Researcher: A tryptophan on one of the target's helices lies at the site, close to a strand that a binder can pair with. The target is a lactate utilization protein from Hyphomicrobiales: MNSSSRDAILQRIAANLGGSEKSRKSEVTKRIKQHSRGTMPDIVTAEKPKQQREELVKRFCDKAQAASASVVRVKRSEIAKAVSAFLRDHNLPQSLRMGSDKRLKQIAWPKRGGPELLLGASDGNDLAGLSHALGGAAETGTLVMLSGADNPTTLNFLPENHIVVVDENDIEAHYENLWTRLRKKYGTGEMPRTVNMITGPSRSADIEQTLILGAHGPVRLHVIVARD

The starting minibinder is: MKILDFKDFPDEDSKDGFYVRLYKNDEKGIYFMIIKYIKNGEPHLFIVRINYKKDDEITAEKLADHFISPFLFVWDQFN

In silico complex, binder last:
Amino acid sequence: MNSSSRDAILQRIAANLGGSEKSRKSEVTKRIKQHSRGTMPDIVTAEKPKQQREELVKRFCDKAQAASASVVRVKRSEIAKAVSAFLRDHNLPQSLRMGSDKRLKQIAWPKRGGPELLLGASDGNDLAGLSHALGGAAETGTLVMLSGADNPTTLNFLPENHIVVVDENDIEAHYENLWTRLRKKYGTGEMPRTVNMITGPSRSADIEQTLILGAHGPVRLHVIVARD
Amino acid sequence: MKILDFKDFPDEDSKDGFYVRLYKNDEKGIYFMIIKYIKNGEPHLFIVRINYKKDDEITAEKLADHFISPFLFVWDQFN
């Protein structure tokens, strides 16, 4: 293990966190400790699991909205209606690019009057894309997206409008909870070719073109928080 | 605009290693981090995008959640 390389990278990241030197060092130490333990302190005040869940979901929604995403909470049976409403409200064609994610295919899409579903990665001509997230982090309002044919990475960057479904039960308090789920899913030494953490839509296309695959990023992010 | 590149191993062409690029603009509320890990010639990307527009204060605590935690995760998956 090369811990001196890890520490050098951490020090450079920490220098860009802002705030006082003492505050930056405190946040780094805190995160290393939390990571080493694999556990996080409780952030919810409710005693019962259902109220704890509601508290987390509300915080996620509030934080995502503060980052300029639009958010709706619906039953899974209502997702198709919510998607069509978003497209209509923004005067977009009733057409979506999406991957092969089973959870998106199992949505109750109307045979008539619903959006046309175009399977595959985006080629840059799609006005709207639909993805299903792994989960979300409540403290920051962040979605976590995994790459694959089920949710192609191009959907995170090429359509002007990105619609993302996340299950209420997949909203966690902290990033470390999401890493635990990734470790269970992939095991040690593995992860998908791309993981995206997404907090808010794009507000500067030229930055994303420079940094990420020549892509301009979506100007709208619409989050559909689904419950059963 | 401020772009920061971090390299943990030799130059990225065909070589295994950790590569980190960080972009930060506090005035616009725009933040990106790209972690590229190459193992056995196979690249893996962890991309962090934060685009804050309004009222929510971006603090060192929030940026630590976005930058430190995913770096520690990727580091431990491959080291």

How do they meet?

Modeller: The binder's fourth strand pairs with target residues R193 to T199, while its helix lies against that tryptophan, W179, and the target's L10 and I13. All structures and binding changes here are a model's predictions, not observations.

Researcher: I'll give mutations by binder position, and their contacts are always target residues. The first trial changes H to G at position 44, E to L at 61 and F to W at 71. The histidine touches M191 and R193, the glutamate E27, and the phenylalanine R6, I9, L10 and I13.

Modeller: Computed binding goes down sharply, and the binder shifts. Glycine only grazes R193, leucine meets L17, and tryptophan sits against M191 instead. The larger ring may not fit the old site, though any of the mutations could contribute.

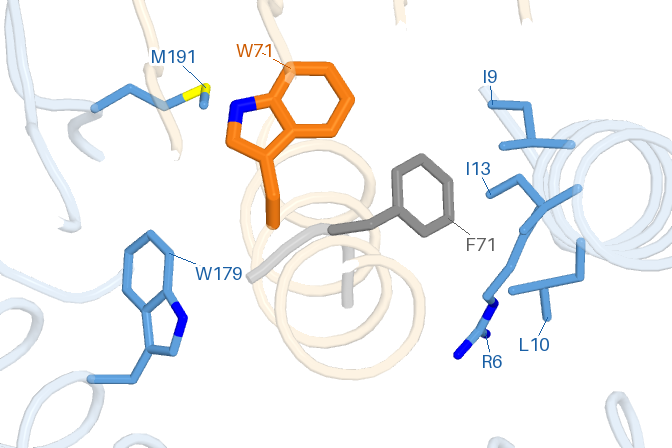
F to W at position 71 near target I9, L10, I13 and M191, with the old side chain gray, the new one orange and target residues blue. These views use one predicted model apiece and draw its polar contacts as dashes; the description keeps to bonds found in a majority of the models.

Researcher: What about N to T at position 51, A to D at 60 and F to Y at 71? The asparagine pairs with T199 and touches P201 and R203; the alanine just brushes L17, G18 and E27.

Modeller: Computed binding holds steady, so the start remains the working design. Threonine preserves the pairing, and aspartate hydrogen-bonds to S23. Tyrosine keeps phenylalanine's contacts and bonds to R6's backbone, suggesting that a single ring fits.

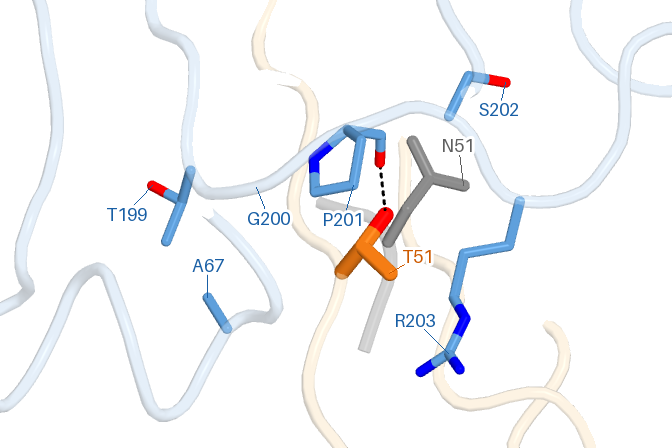
N to T at position 51, beside target T199, P201 and R203.

Researcher: Next come Y to E at position 23, which touches I207, L to Q at 45, which pairs with R193 and V195 and touches T194, and A to K at 60.

Modeller: The pose moves, but computed binding is about level, and nothing is kept. Glutamate loses I207, lysine reaches L17, and glutamine adds a hydrogen bond to T194. Gains and losses may cancel.

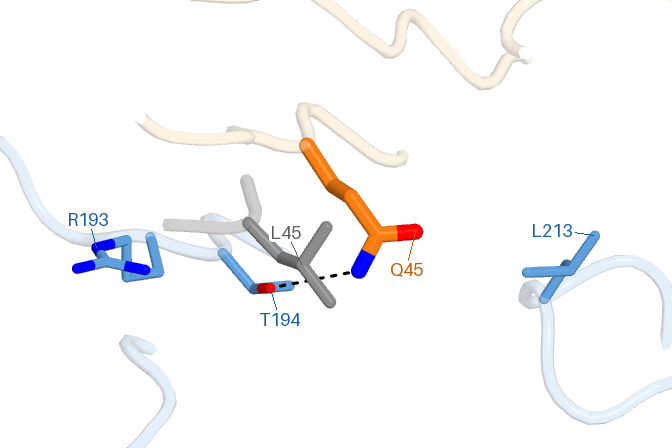
L to Q at position 45, beside target R193 and T194.

Researcher: And E to V at position 61, L to I at 72 and F to L at 73? The leucine contacts L10 and H35; the phenylalanine, W179, L182 and R183.

Modeller: Computed binding goes down a long way. The binder repositions, with valine on N16 and L17, isoleucine toward the target's N-terminus, and the new leucine on V28 and I32. Losing the ring against W179 may unseat the helix.

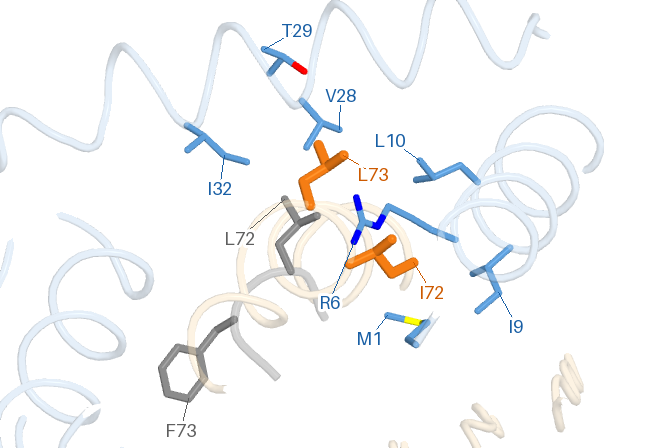
L to I at position 72 and F to L at 73, with target R6, L10, V28 and I32.

Researcher: Take K to R at position 28, N to A at 51 and D to I at 65. The lysine's backbone bonds to R203. The aspartate touches Y175 and forms a salt bridge with R31, but lies near E139.

Modeller: Computed binding goes up, and this becomes the working design. Arginine reaches H216, and alanine retains the T199 pairing. Isoleucine rests against R31, E139, T140 and Y175, plausibly trading the salt bridge for better packing and less repulsion. No single mutation can take the credit.

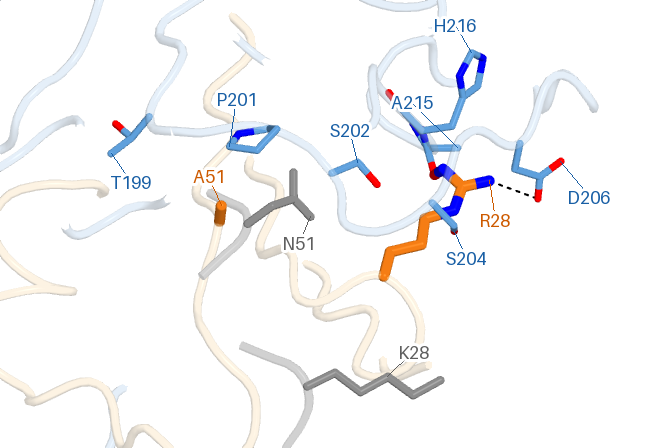
N to A at position 51 and K to R at 28, near target T199, P201 and H216.

Researcher: From there, consider L to R at position 4, R to K at 49 and E to A at 61. The leucine touches R12. The arginine bonds to the backbones of N156 and G200 and contacts I198 and P218.

Modeller: There computed binding goes down steeply. The new arginine finds no stable partner, and alanine hardly reaches E27. Lysine keeps the strand pairing but loses N156, G200 and P218, probably for want of arginine's branched, hydrogen-bonding tip.

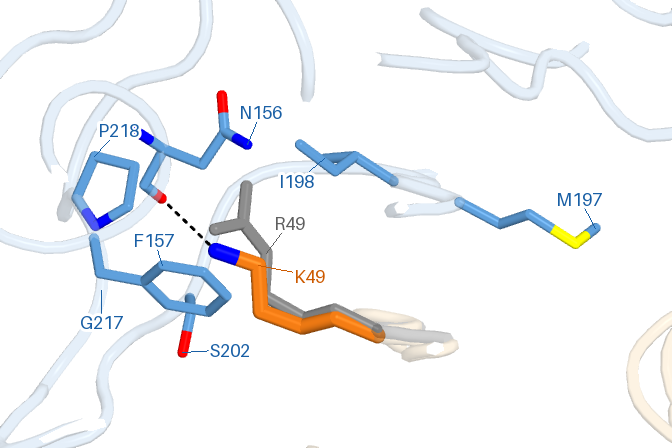
R to K at position 49, near target N156, I198 and P218.

Researcher: How about F to I at position 6, V to I at 48 and I to K at 65? The phenylalanine touches I9 and R12, the valine M197, and the isoleucine the patch around Y175.

Modeller: Computed binding goes down heavily, with an altered pose. Position 48 still meets M197, but 6 loses its partners and lysine leaves the patch. A positive charge may be unwelcome beside R31.

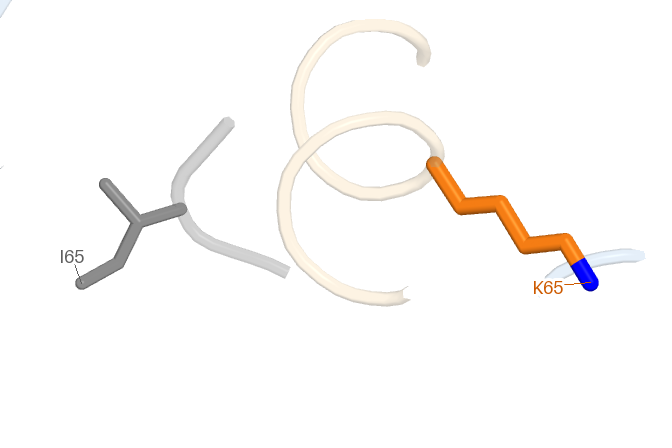
I to K at position 65, with the old binder laid onto the new pose and no target residue close enough to draw.

Researcher: Then F to K at position 46, A to F at 60 and F to L at 71? Position 46 lies against W179, M191, V195 and M197; 60 against R24; and 71 against I9, L10 and I13.

Modeller: Computed binding goes down drastically, and no reliable pose emerges. New contacts can't be read, but burying lysine among hydrophobic residues is a plausible cost.

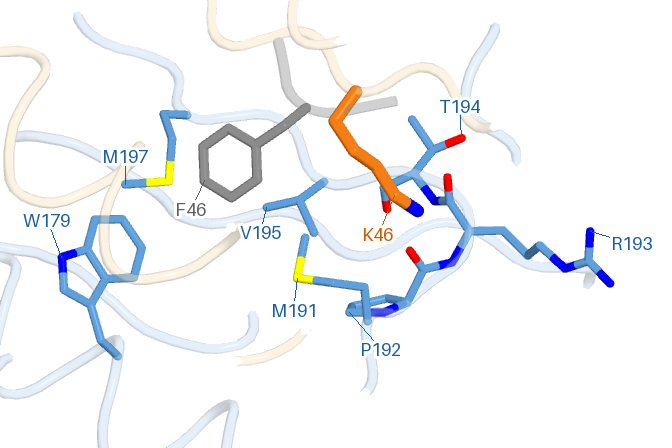
F to K at position 46, with the variant laid onto the earlier design's pose near target W179, M191, V195 and M197.

Researcher: Now E to Q at position 42, H to M at 44 and V to A at 48. These form a salt bridge with R193, touch M191 and touch M197, respectively.

Modeller: Computed binding goes down. Methionine adds V195 and alanine still reaches M197, but glutamine lets go of R193. The missing charge pair may be responsible.

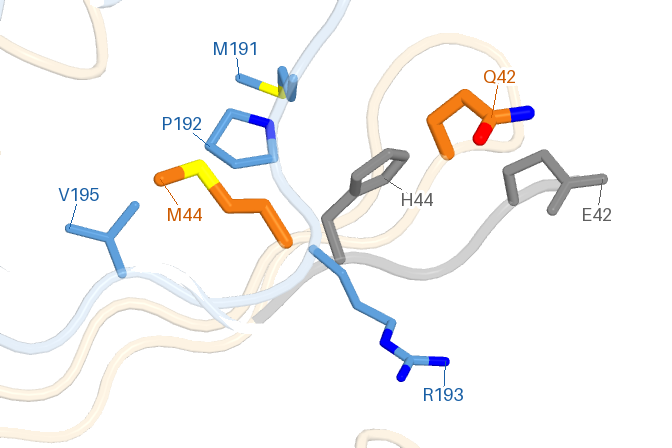
H to M at position 44 and E to Q at 42, near target M191, R193 and V195.

Researcher: What of P to I at position 43, L to Q at 45 and Q to Y at 77? The proline skims R193, and the leucine touches T194. The glutamine bonds to R183 and E190's backbone and contacts M191.

Modeller: With these, computed binding goes up, and all three enter the working design. Isoleucine still skims R193, and glutamine bonds to T194. Tyrosine lies along the target's loop, bonding to the backbones of G187, G189, E190 and M191. That fit is a likely contributor, though it isn't isolated.

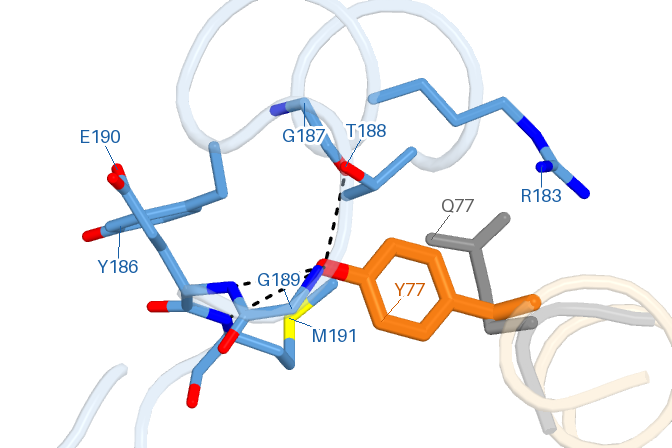
Q to Y at position 77, beside the target loop from G187 to M191.

Researcher: Next are F to H at position 6, F to L at 46 and K to W at 54. Only 46 now has steady contacts, with M191 and V195.

Modeller: Computed binding goes down. Histidine and tryptophan scarcely engage the target. Leucine swaps M191 for M197, and the binder's Y77 loses some loop packing, so a ring at 46 may support that corner.

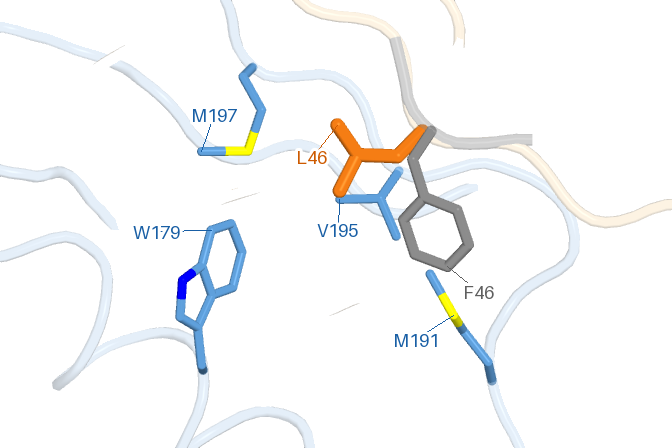
F to L at position 46, near target M191, V195 and M197.

Researcher: And V to I at position 48, K to L at 53 and K to I at 62? The valine touches M197, lysine 53 brushes A66 and S68, and lysine 62 sits near the like-charged K63.

Modeller: Again computed binding goes down. Position 48 keeps M197, while neither lysine replacement finds a lasting partner. The contacts don't clearly explain the drop.

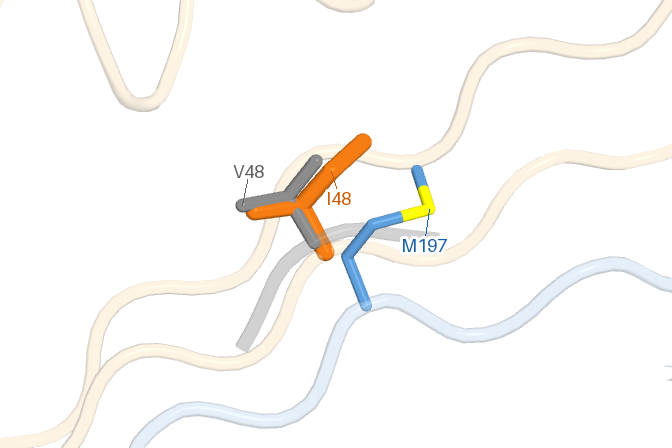
V to I at position 48, beside target M197.

Researcher: Consider A to K at position 60, L to E at 72 and Y to Q at 77. The alanine touches S23 and R24, the leucine L10, I32 and H35, and the tyrosine the G187 loop.

Modeller: Computed binding goes down by a wide margin. Lysine makes no steady contact, and glutamine keeps some backbone bonds without tyrosine's packing. Glutamate pairs with R6, which probably can't repay the lost hydrophobic contacts.

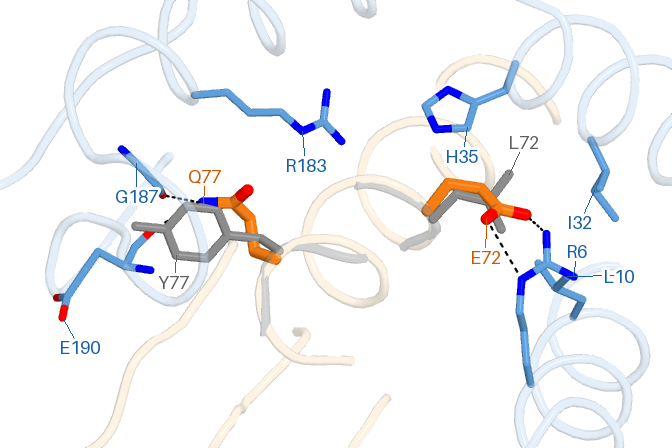
Y to Q at position 77 and L to E at 72, with target R6, L10, I32 and G187.

Researcher: What about A to K at position 60, H to N at 66 and F to Y at 73? The histidine bonds to Y175 and touches T140 and T199. The phenylalanine contacts W179, L182, R183 and M191.

Modeller: Here computed binding goes down greatly. Lysine loses S23 and R24, asparagine loses T199, and tyrosine loses M191. Lysine at 60 appears in an earlier neutral trial, so suspicion leans toward the other two, which may fit this snug region poorly.

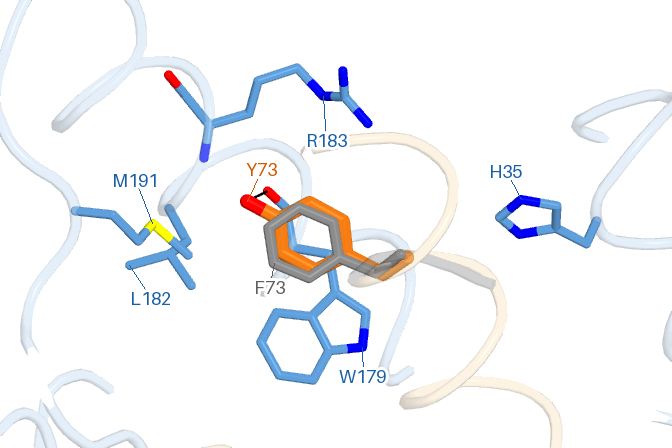
F to Y at position 73, near target W179, L182, R183 and M191.

Researcher: Take M to I at position 33, which grazes I13, with F to L at 73 and Y to P at 77, the rings beside W179 and the G187 loop.

Modeller: Computed binding goes down sharply as the pose shifts. Isoleucine has no stable contact, leucine moves to R24 and K25, and proline meets W179 and M191 without tyrosine's loop bonds. Proline may also distort the helix end.

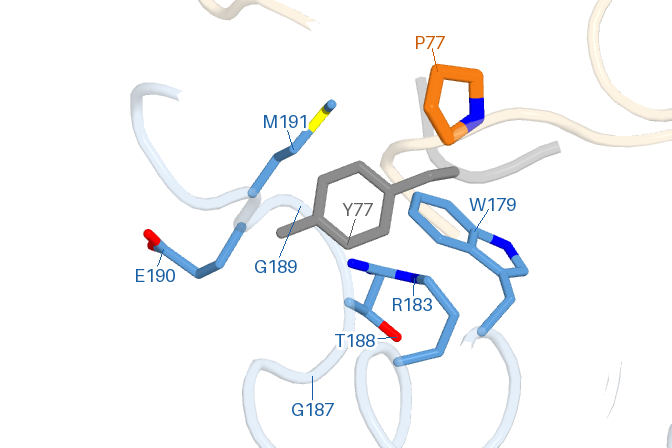
Y to P at position 77, near target W179, R183 and M191.

Researcher: Which design is best overall?

Modeller: The one carrying R28, I43, Q45, A51, I65 and Y77, with a confidently predicted interface: MKILDFKDFPDEDSKDGFYVRLYKNDERGIYFMIIKYIKNGEIHQFIVRIAYKKDDEITAEKLAIHFISPFLFVWDYFN

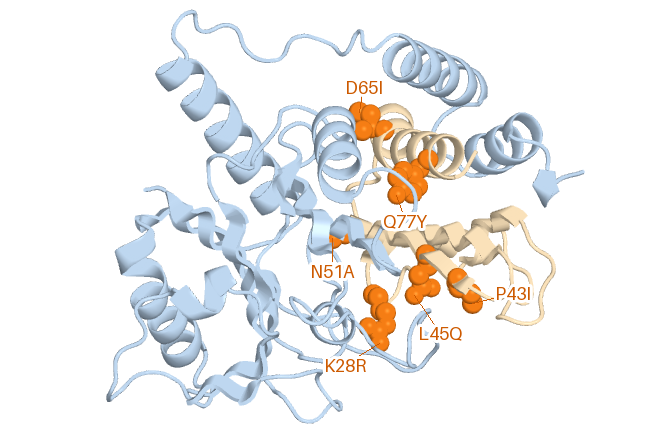
The final complex, target pale blue and binder pale orange, with side chains that differ from the start as orange spheres.

Researcher: So what does this target want?

Modeller: With the caution that mutations always come in groups, the predictions favor a strand paired along target R193 to T199. On it, they favor an acid at binder position 42 near target R193, phenylalanine at 46 against target M191 and V195, and arginine at 49 bonding to the target's backbone.

On the binder's helix, they favor isoleucine at 65 and histidine at 66 by target Y175, phenylalanine or tyrosine at 71 and leucine at 72 against target L10, phenylalanine at 73 on target W179, and tyrosine at 77 along the target's G187 loop. Positions 51 and 60 look more forgiving. They argue against charges at 46, 65 or 72, and against giving up the rings at 73 and 77.